Engineer: A tryptophan sits on a strand of our target, with a phenylalanine close by and lysines on either side of the site. The protein is an HTH LytTR-type domain-containing protein from the Terrabacteria group, possibly just one domain of it, and the binder is a 90-residue minibinder.

The target sequence is: MNQRSYSMSFKLKFIHDETVEETEVIIRAKEQTEEINKILELLGGEKLSCQLLSDEQIIDMNDIIILSKSGRFISIKTINGQYVLSEPLYQVETKLNPTWFVKISQSEIVNLKYVKEWSFEGGGIIKIKMINGIKSYTSRRYTKHIKEILRGGKPLK

The starting design is: SAREELRRRQRDAFVVFAVRLTLFYAIEYEEWRGNRAEAEAAREERVRELRRLRREIRRRLEGDRDAPAEYAERLRELLRQIDELLELEQ

Computed backbone of the complex, before any changes:
């Protein structure tokens, strides 16, 4: 199979900044290309930022508690605040670490790192309470999918 | 520090592992309740794995004395949930 590889030229700059608490990698670009996506993946799964809207917000995946579909938007609640994206949930889903993030219904993805407790609700539904007090419920029809994700490291769907 | 960051990542990874496993077996128990055709070997494996996880959580609670209080609380909640599942399997 013949694949074209596009070379992208990057201007690399090291900035000595004693005020930072952690080393930062900043990518400044007119648009997020597939080559940029590959670089972001290589920099680390747990710290991979989701691209948020064209408004240039960067969310640390380690801070995300829950992602919820709300109409044509998604709500991302983190330990530091809330964000709203216009991307479809399935598109953001592909960027998430599948070991930590589990889709529990058609409309919600939870980060297992922030699950506080769960309980049986009856009817095959499990209530999941997050550390920020948000309650989420598994979808009965999604149960087989949830088990498959929990058993292995398969990507989110 | 790098050492502190490594410990934090290790604790997070264990919490995620424990949550994954307890949720998996909670869902399996719910499915078993609705379908009595499940093999006895599957039930025995669930009980065995839950007991193994319970031992590991207890070990970490006793052995990680400088862990944040929130981490210890999360582990105790997992123990309560595991004990509930084991009681239901009886």
């Amino acid at each position: 199979m013949n694949q074209r590889s596009y070379s992208m030229s990057f201007k690399l700059k090291f900035i000595h900044d004693e005020t930072v608490e952690e080393t930062e990698v900043i990518i400044r670009a007119k648009e997020q290309t597939e080559e940029i996506n590959k670089i972001l993946e290589l920099l680390g799964g747990e710290k991979l930022s989701c691209q948020l809207l064209s408004d240039e917000q960067i969310i640390d995946m380690n801070d995300i508690i829950i992602l919820s579909k709300s109409g044509r938007f998604i709500s991302i609640k983190t330990i530091n605040g809330q964000y709203v994206l216009s991307e479809p949930l399935y598109q953001v889903e592909t960027k998430l670490n599948p070991t930590w993030f589990v889709k529990i219904s058609q409309s919600e993805i939870v980060n297992l790192k922030y699950v506080k407790e769960w309980s049986f609700e009856g009817g095959g539904i499990i209530k999941i309470k997050m550390i920020n007090g948000i309650k989420s419920y598994t979808s009965r029809r999604y149960t087989k999918h949830i088990k498959e994700i929990l058993r292995g490291g398969k990507p989110l769907k | 520090s790098a050492r502190e960051e490594l410990r934090r990542r290790q604790r997070d990874a264990f919490v995620v592992f424990a949550v994954r496993l307890t949720l998996f077996y909670a869902i399996e128990y719910e499915e078993w309740r609705g379908n009595r055709a499940e093999a006895e070997a599957a039930r025995e494996e669930r009980v065995r794995e839950l007991r193994r996880l319970r031992r590991e959580i207890r070990r970490r609670l006793e052995g990680d004395r400088d862990a944040p209080a929130e981490y210890a609380e999360r582990l105790r909640e997992l123990l309560r949930q595991i004990d509930e599942l084991l009681e239901l399997e009886q």

How do they meet?

Analyst: The binder's helix 1 lies across the site, and both it and helix 3 reach that aromatic pair, the target's Trp118 and Phe120. Every structure and every effect on binding here is computed, not measured.

Engineer: For the first round, can I order V16I without worrying about losing binding?

Analyst: Yes, binding is predicted to hold steady. The binder's Val16, on helix 1, rests against the target's Thr99, Trp100, Leu112 and Lys113, and isoleucine keeps the same neighbours. The patch seems to accept an extra methyl group without rewarding it. The starting design remains the running best.

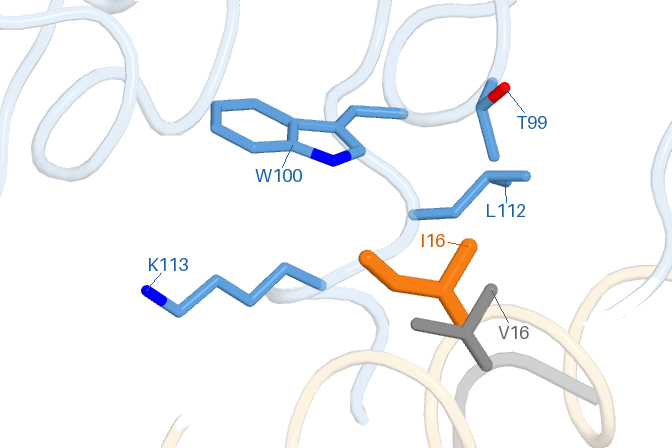
V16I beside the target's Thr99, Trp100, Leu112 and Lys113, with the old side chain gray, the new one orange and target residues blue. Dashes in these pictures mark polar contacts in a single prediction; a bond that most other predictions lack is treated as absent in the text.

Engineer: If we introduce F24H/E28K, should we expect the binder to improve?

Analyst: No, expect a decline. On helix 1, His24 keeps the phenylalanine's contacts with the target's Lys147, Leu150 and Arg151 and adds a hydrogen bond to the Lys147 backbone. The binder's Lys28 still touches Lys147, but the glutamate's salt bridge is gone. Charge reversal or a more polar ring could be responsible, and this round cannot separate them.

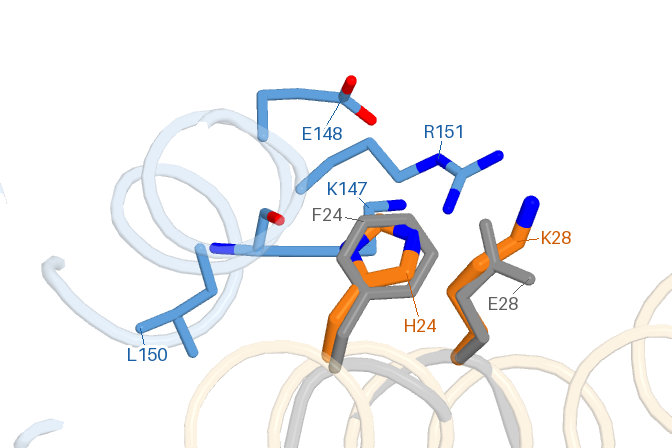
F24H/E28K with the target's Lys147, Glu148, Leu150 and Arg151.

Engineer: True or false: T22I would outperform the running best.

Analyst: True, it is predicted to bind better. Thr22 on helix 1 only grazes the target's Trp118, whereas isoleucine settles against it, and a larger nonpolar side chain probably suits the indole ring. Elsewhere, the binder's Gln81 moves its backbone hydrogen bond from the target's Trp118 to Lys116, while binder Arg20 and Glu28 lose some contact. T22I is carried forward.

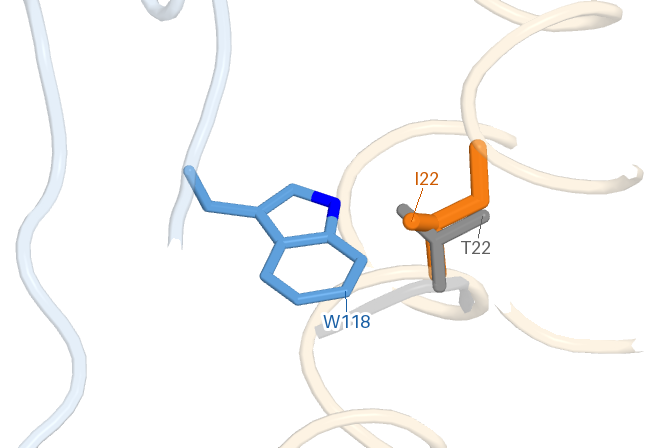
T22I with the target's Trp118.

Engineer: If the L85K variant were made, would it lose grip on the target?

Analyst: No, its modelled grip tightens. Leu85 on helix 3 touches the target's Trp118, while lysine finds no lasting partner. The binder's Leu23 and Glu28 gain packing against the target's Leu150 and Lys147 respectively, but binder Val19, Ala26 and Ile27 each lose some. That mixed exchange does not clearly explain the gain. L85K joins T22I in the running best.

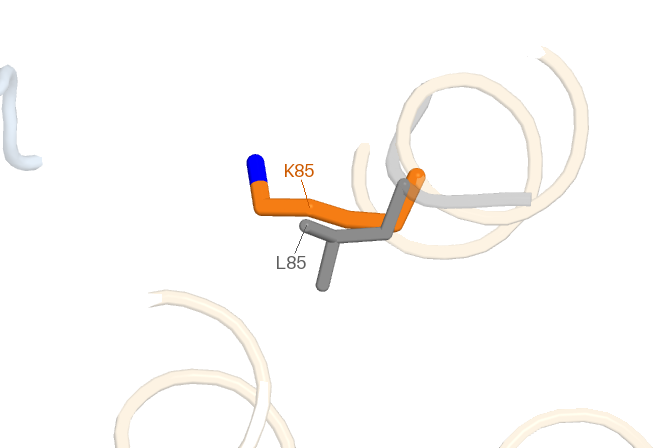
L85K, with the old binder laid onto the new pose.

Engineer: Does Q81R strengthen how the binder holds on?

Analyst: No, predicted binding gets much weaker. Gln81 on helix 3 lies against the target's Trp118. Arginine keeps that contact and adds a hydrogen bond to the same residue's backbone, so the contacts leave the drop unexplained. An added hydrogen bond does not guarantee a better design.

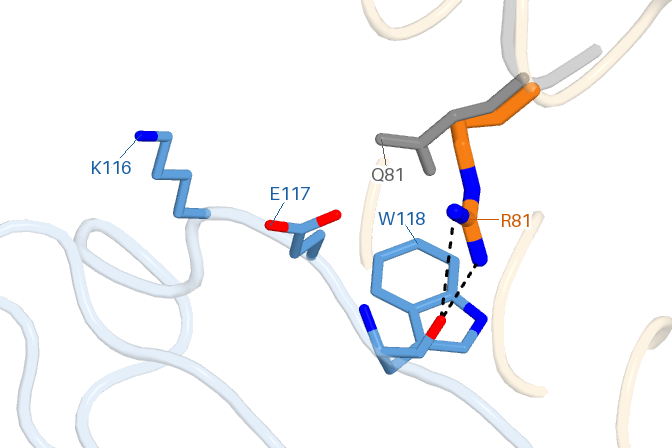
Q81R with the target's Lys116, Glu117 and Trp118.

Engineer: Can I order E89L without risking binding?

Analyst: No, binding is expected to drop sharply. Neither glutamate nor leucine at this spot near the end of helix 3 holds a target contact, and the binder's Ile27 even gains one with the target's Ile146. Trading a charge for a greasy side chain may suit the binder's own surface poorly, but that is conjecture.

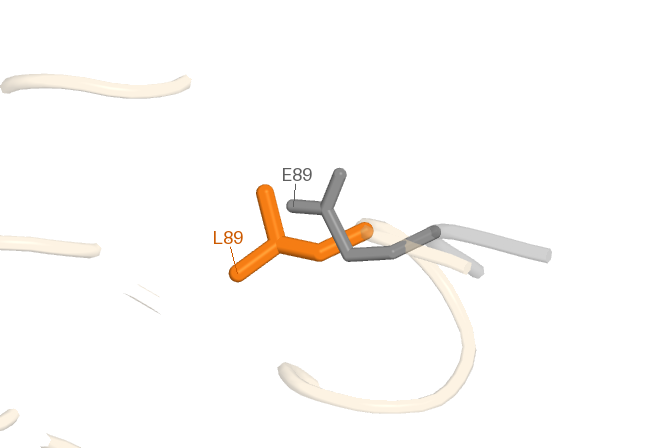
E89L on the binder, with no target residue close enough to draw.

Engineer: Should we expect an improvement from Q10E/Q81R?

Analyst: No, expect a steep decline. Position 10 on helix 1 has no stable target partner before or after, and the binder's Arg81 again touches the target's Trp118 and bonds to its backbone. The result resembles Q81R alone, so Q10E offers no evident rescue.

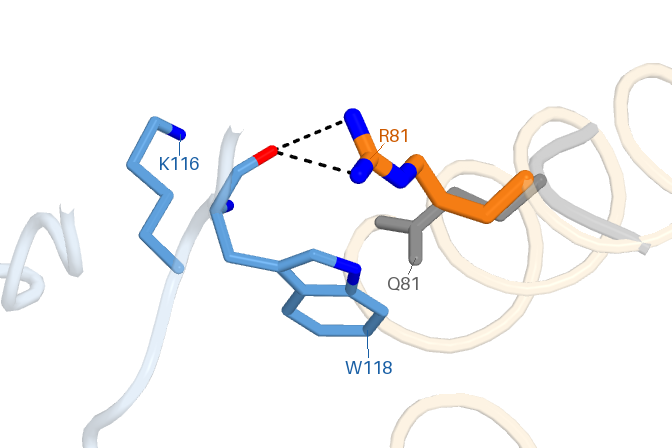
Q81R with the target's Lys116 and Trp118.

Engineer: True or false: E44R would bind better than the running best.

Analyst: False, it is predicted to underperform. Position 44 is on the binder's helix 2, and neither side chain engages the target. Reversing its charge might disturb the binder's own electrostatics, but the interface supplies no explanation.

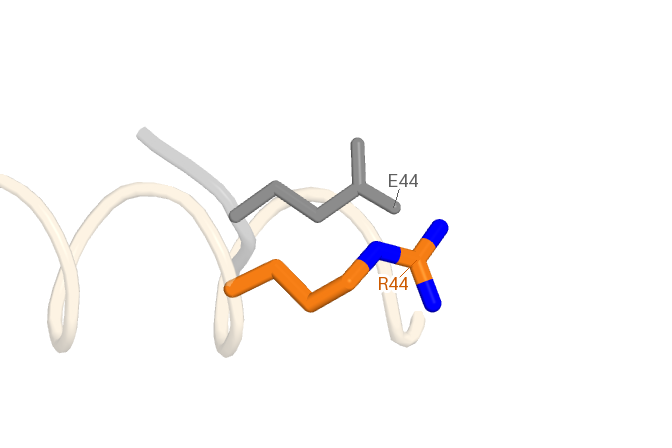
E44R on the binder, with no target residue in drawing range.

Engineer: Would an A13V variant lose its grip?

Analyst: Yes, its computed grip loosens greatly. Ala13 on helix 1 only brushes the target's Trp100, and valine does no more. Meanwhile the binder's Arg20 loses its hydrogen bond to the backbone of the target's Leu150. Valine is branched near the backbone and less suited to helices than alanine, so it may shift how this helix sits.

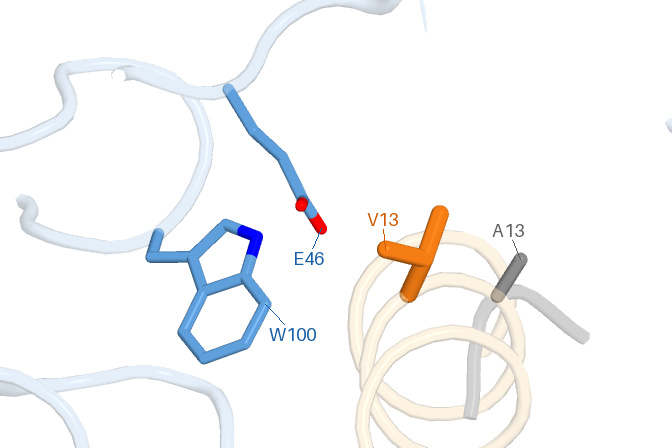
A13V with the target's Glu46 and Trp100.

Engineer: Does G34K strengthen the binder's hold?

Analyst: No, predicted binding is far weaker. Gly34 lies in a binder loop without a regular target contact, yet with lysine there the binder cannot be placed reliably. Glycine allows backbone angles that other residues resist, and the turn after helix 1 may need that freedom.

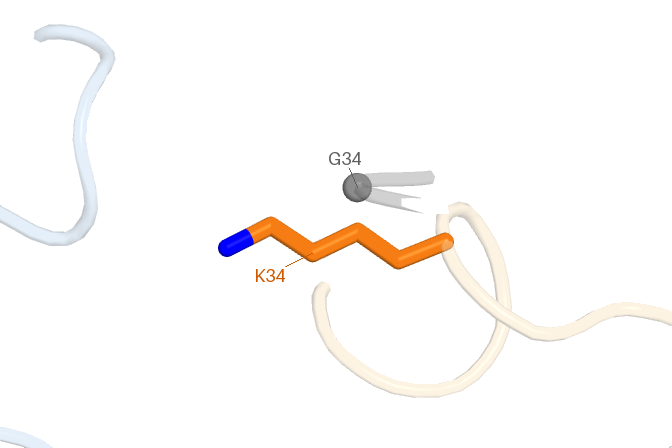
G34K on the binder, with no target residue near enough to show.

Engineer: Is F17L safe to order, as far as binding goes?

Analyst: No, a large loss is predicted. Phe17 on helix 1 leans on the target's Pro155, and leucine keeps no dependable contact. Aromatic rings often stack well against proline, and the smaller leucine probably cannot reach it.

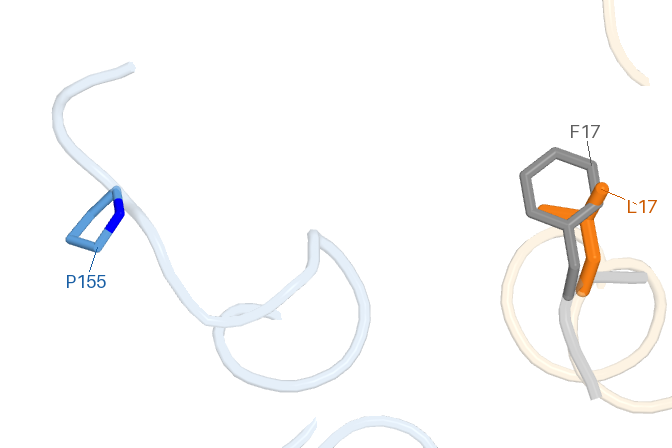
F17L with the target's Pro155.

Engineer: If we introduce F24R, should the binder improve?

Analyst: No, expect a severe decline. The binder's Phe24 nestles among the target's Lys147, Leu150 and Arg151, and with arginine no trustworthy bound arrangement emerges. The ring likely suits the leucine and the hydrocarbon stems of the basic residues, whereas arginine brings positive charge to an already positive patch.

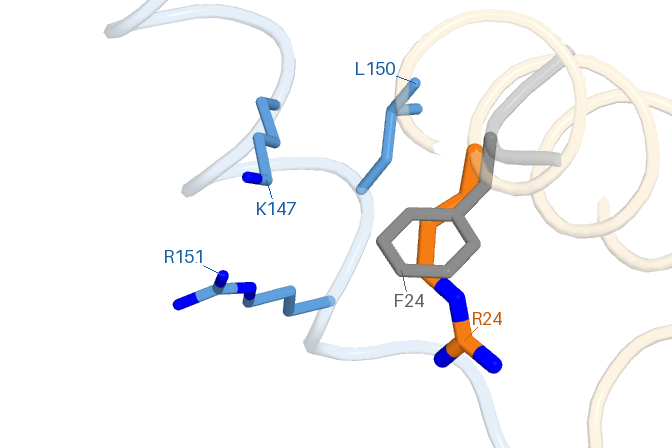
F24R with the target's Lys147, Leu150 and Arg151.

Engineer: True or false: A39G/Q81R would outperform the running best.

Analyst: False, it is expected to bind less well. Binder loop position 39 stays out of the interface, and Arg81 once more bonds to the backbone of the target's Trp118. The binder's Val19, Arg20 and Ala26 gain contacts, but its Leu23 leaves the target's Trp118 and Leu150, and its Glu28 stops packing against Lys147. Those losses may outweigh the gains.

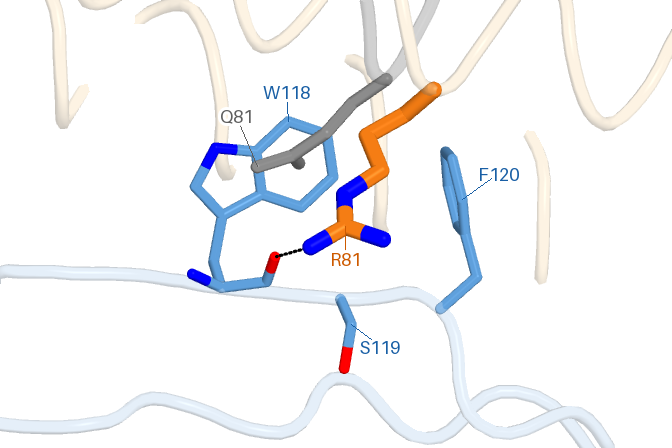
Q81R with the target's Trp118, Ser119 and Phe120, the old binder laid onto the new pose.

Engineer: If R74Y were made, would it lose grip on the target?

Analyst: Yes, the predicted grip loosens drastically. Arg74 on helix 3 hydrogen-bonds to the target's backbone at Lys113 and Val115, and the tyrosine variant has no convincing placement. Arginine's long reach and forked tip can serve neighbouring carbonyls together, which a tyrosine hydroxyl probably cannot match.

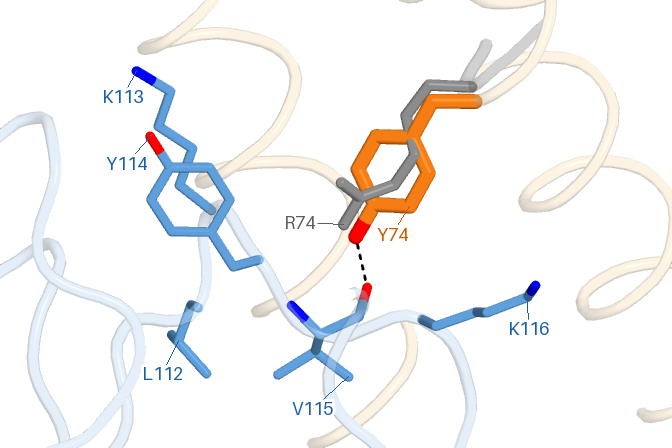
R74Y with the target's stretch from Leu112 to Lys116.

Engineer: Does I27T strengthen the hold on the target?

Analyst: No, modelled binding becomes much weaker. Ile27 on helix 1 fits against the target's Phe120, Ile126 and Lys147, and threonine leaves the binder's position uncertain. It is smaller and carries a hydroxyl, likely a poor match for this mostly nonpolar patch.

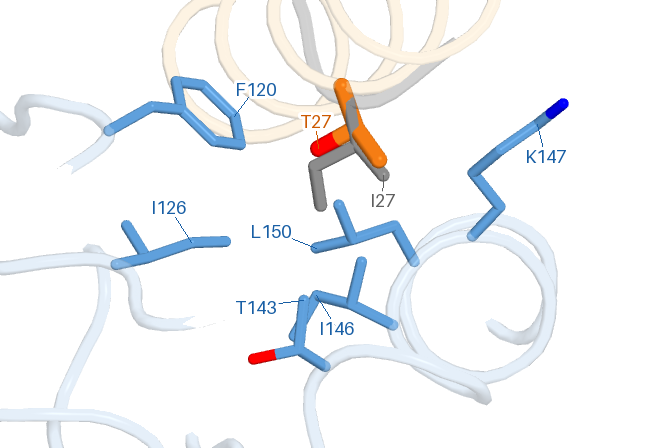
I27T with the target's Phe120, Ile126, Thr143, Ile146, Lys147 and Leu150.

Engineer: Can I order R36P/G63N without worrying about binding?

Analyst: Yes, binding is predicted to improve. Neither binder position, 36 in a loop or 63 on helix 2, engages the target before or after. However, the binder's Arg8 no longer sits near the like-charged Lys113 of the target. Less repulsion or a stiffer loop might help, though neither change can take the credit alone. Both are carried forward with T22I and L85K.

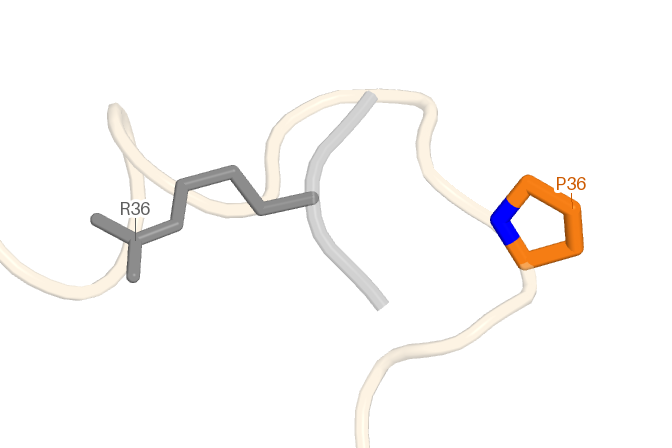
R36P, with the old binder laid onto the new pose.

Engineer: If we introduce Q81R into this running best, should we expect it to improve?

Analyst: Yes, improvement is expected. Here the binder's Gln81 touches the target's Trp118 and bonds to the Lys116 backbone. Arginine trades those contacts for packing and a salt bridge with the target's Glu117. In the earlier rounds it meets Trp118 without forming that bridge, so its value seems to depend on whether the rest of the binder lets it pair with the acid. Q81R is kept.

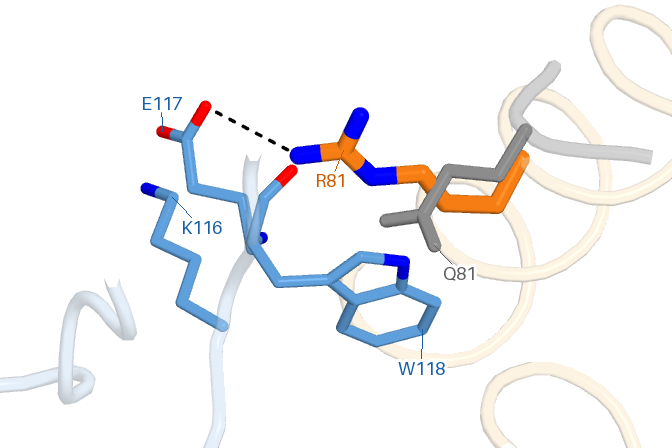
Q81R with the target's Lys116, Glu117 and Trp118.

Engineer: True or false: D12Q would beat the running best.

Analyst: False, its predicted binding is weaker. Asp12 on helix 1 touches the target's Trp100 and Lys113 and forms a salt bridge with the lysine. Glutamine still meets Lys113, but replaces the bridge with a hydrogen bond and loses Trp100. The binder's Phe17 regains contact with the target's Pro155, apparently too little to compensate, so Asp12 stays.

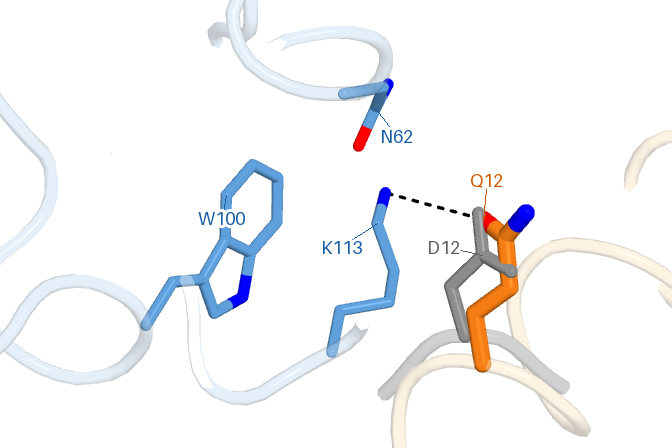
D12Q with the target's Asn62, Trp100 and Lys113.

Engineer: Which design comes out best overall?

Analyst: The one carrying T22I/R36P/G63N/Q81R/L85K. It is predicted to bind far better than the start, and its interface is modelled with confidence.

Its sequence is: SAREELRRRQRDAFVVFAVRLILFYAIEYEEWRGNPAEAEAAREERVRELRRLRREIRRRLENDRDAPAEYAERLRELLRRIDEKLELEQ

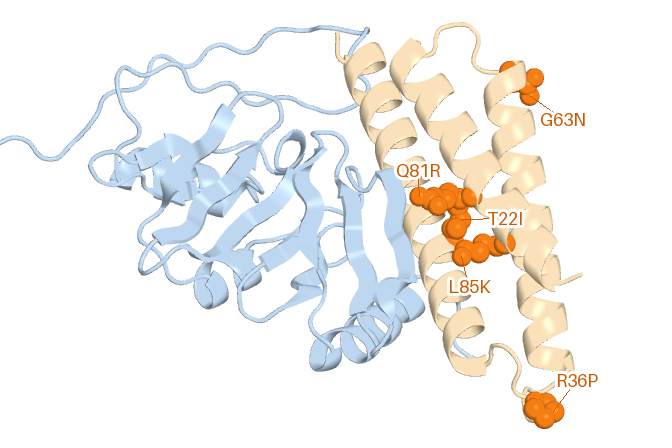
The whole final complex, with the target pale blue, the binder pale orange and side chains that differ from the start as orange spheres.

Engineer: So what does this target want from a binder?

Analyst: The predictions favor a nonpolar face on helix 1. The binder's Ile22 and Leu23 cover the target's Trp118, its Ala26 and Ile27 meet Phe120, and its Phe24 lays a ring among Lys147, Leu150 and Arg151. Binder Val16 and Val19 cover the area around the target's Leu112, with isoleucine equally acceptable at 16. Phenylalanine is preferred to leucine at binder position 17, although its contact comes and goes.

Around that face, they favor arginines at binder positions 20 and 74 that bond to the target's backbone, along with complementary charges: binder Asp12 with target Lys113, binder Glu31 with target Lys147, and binder Arg81 where it can pair with target Glu117. Binder positions 19, 20, 23, 26 and 31 are never varied, so their roles rest on modelled contacts alone.

They disfavor positive charge at binder position 24, a small polar residue at 27, tyrosine at 74 and a neutral amide at 12. Positions with little or no target contact also call for care, since A13V, G34K, E44R and E89L all weaken predicted binding.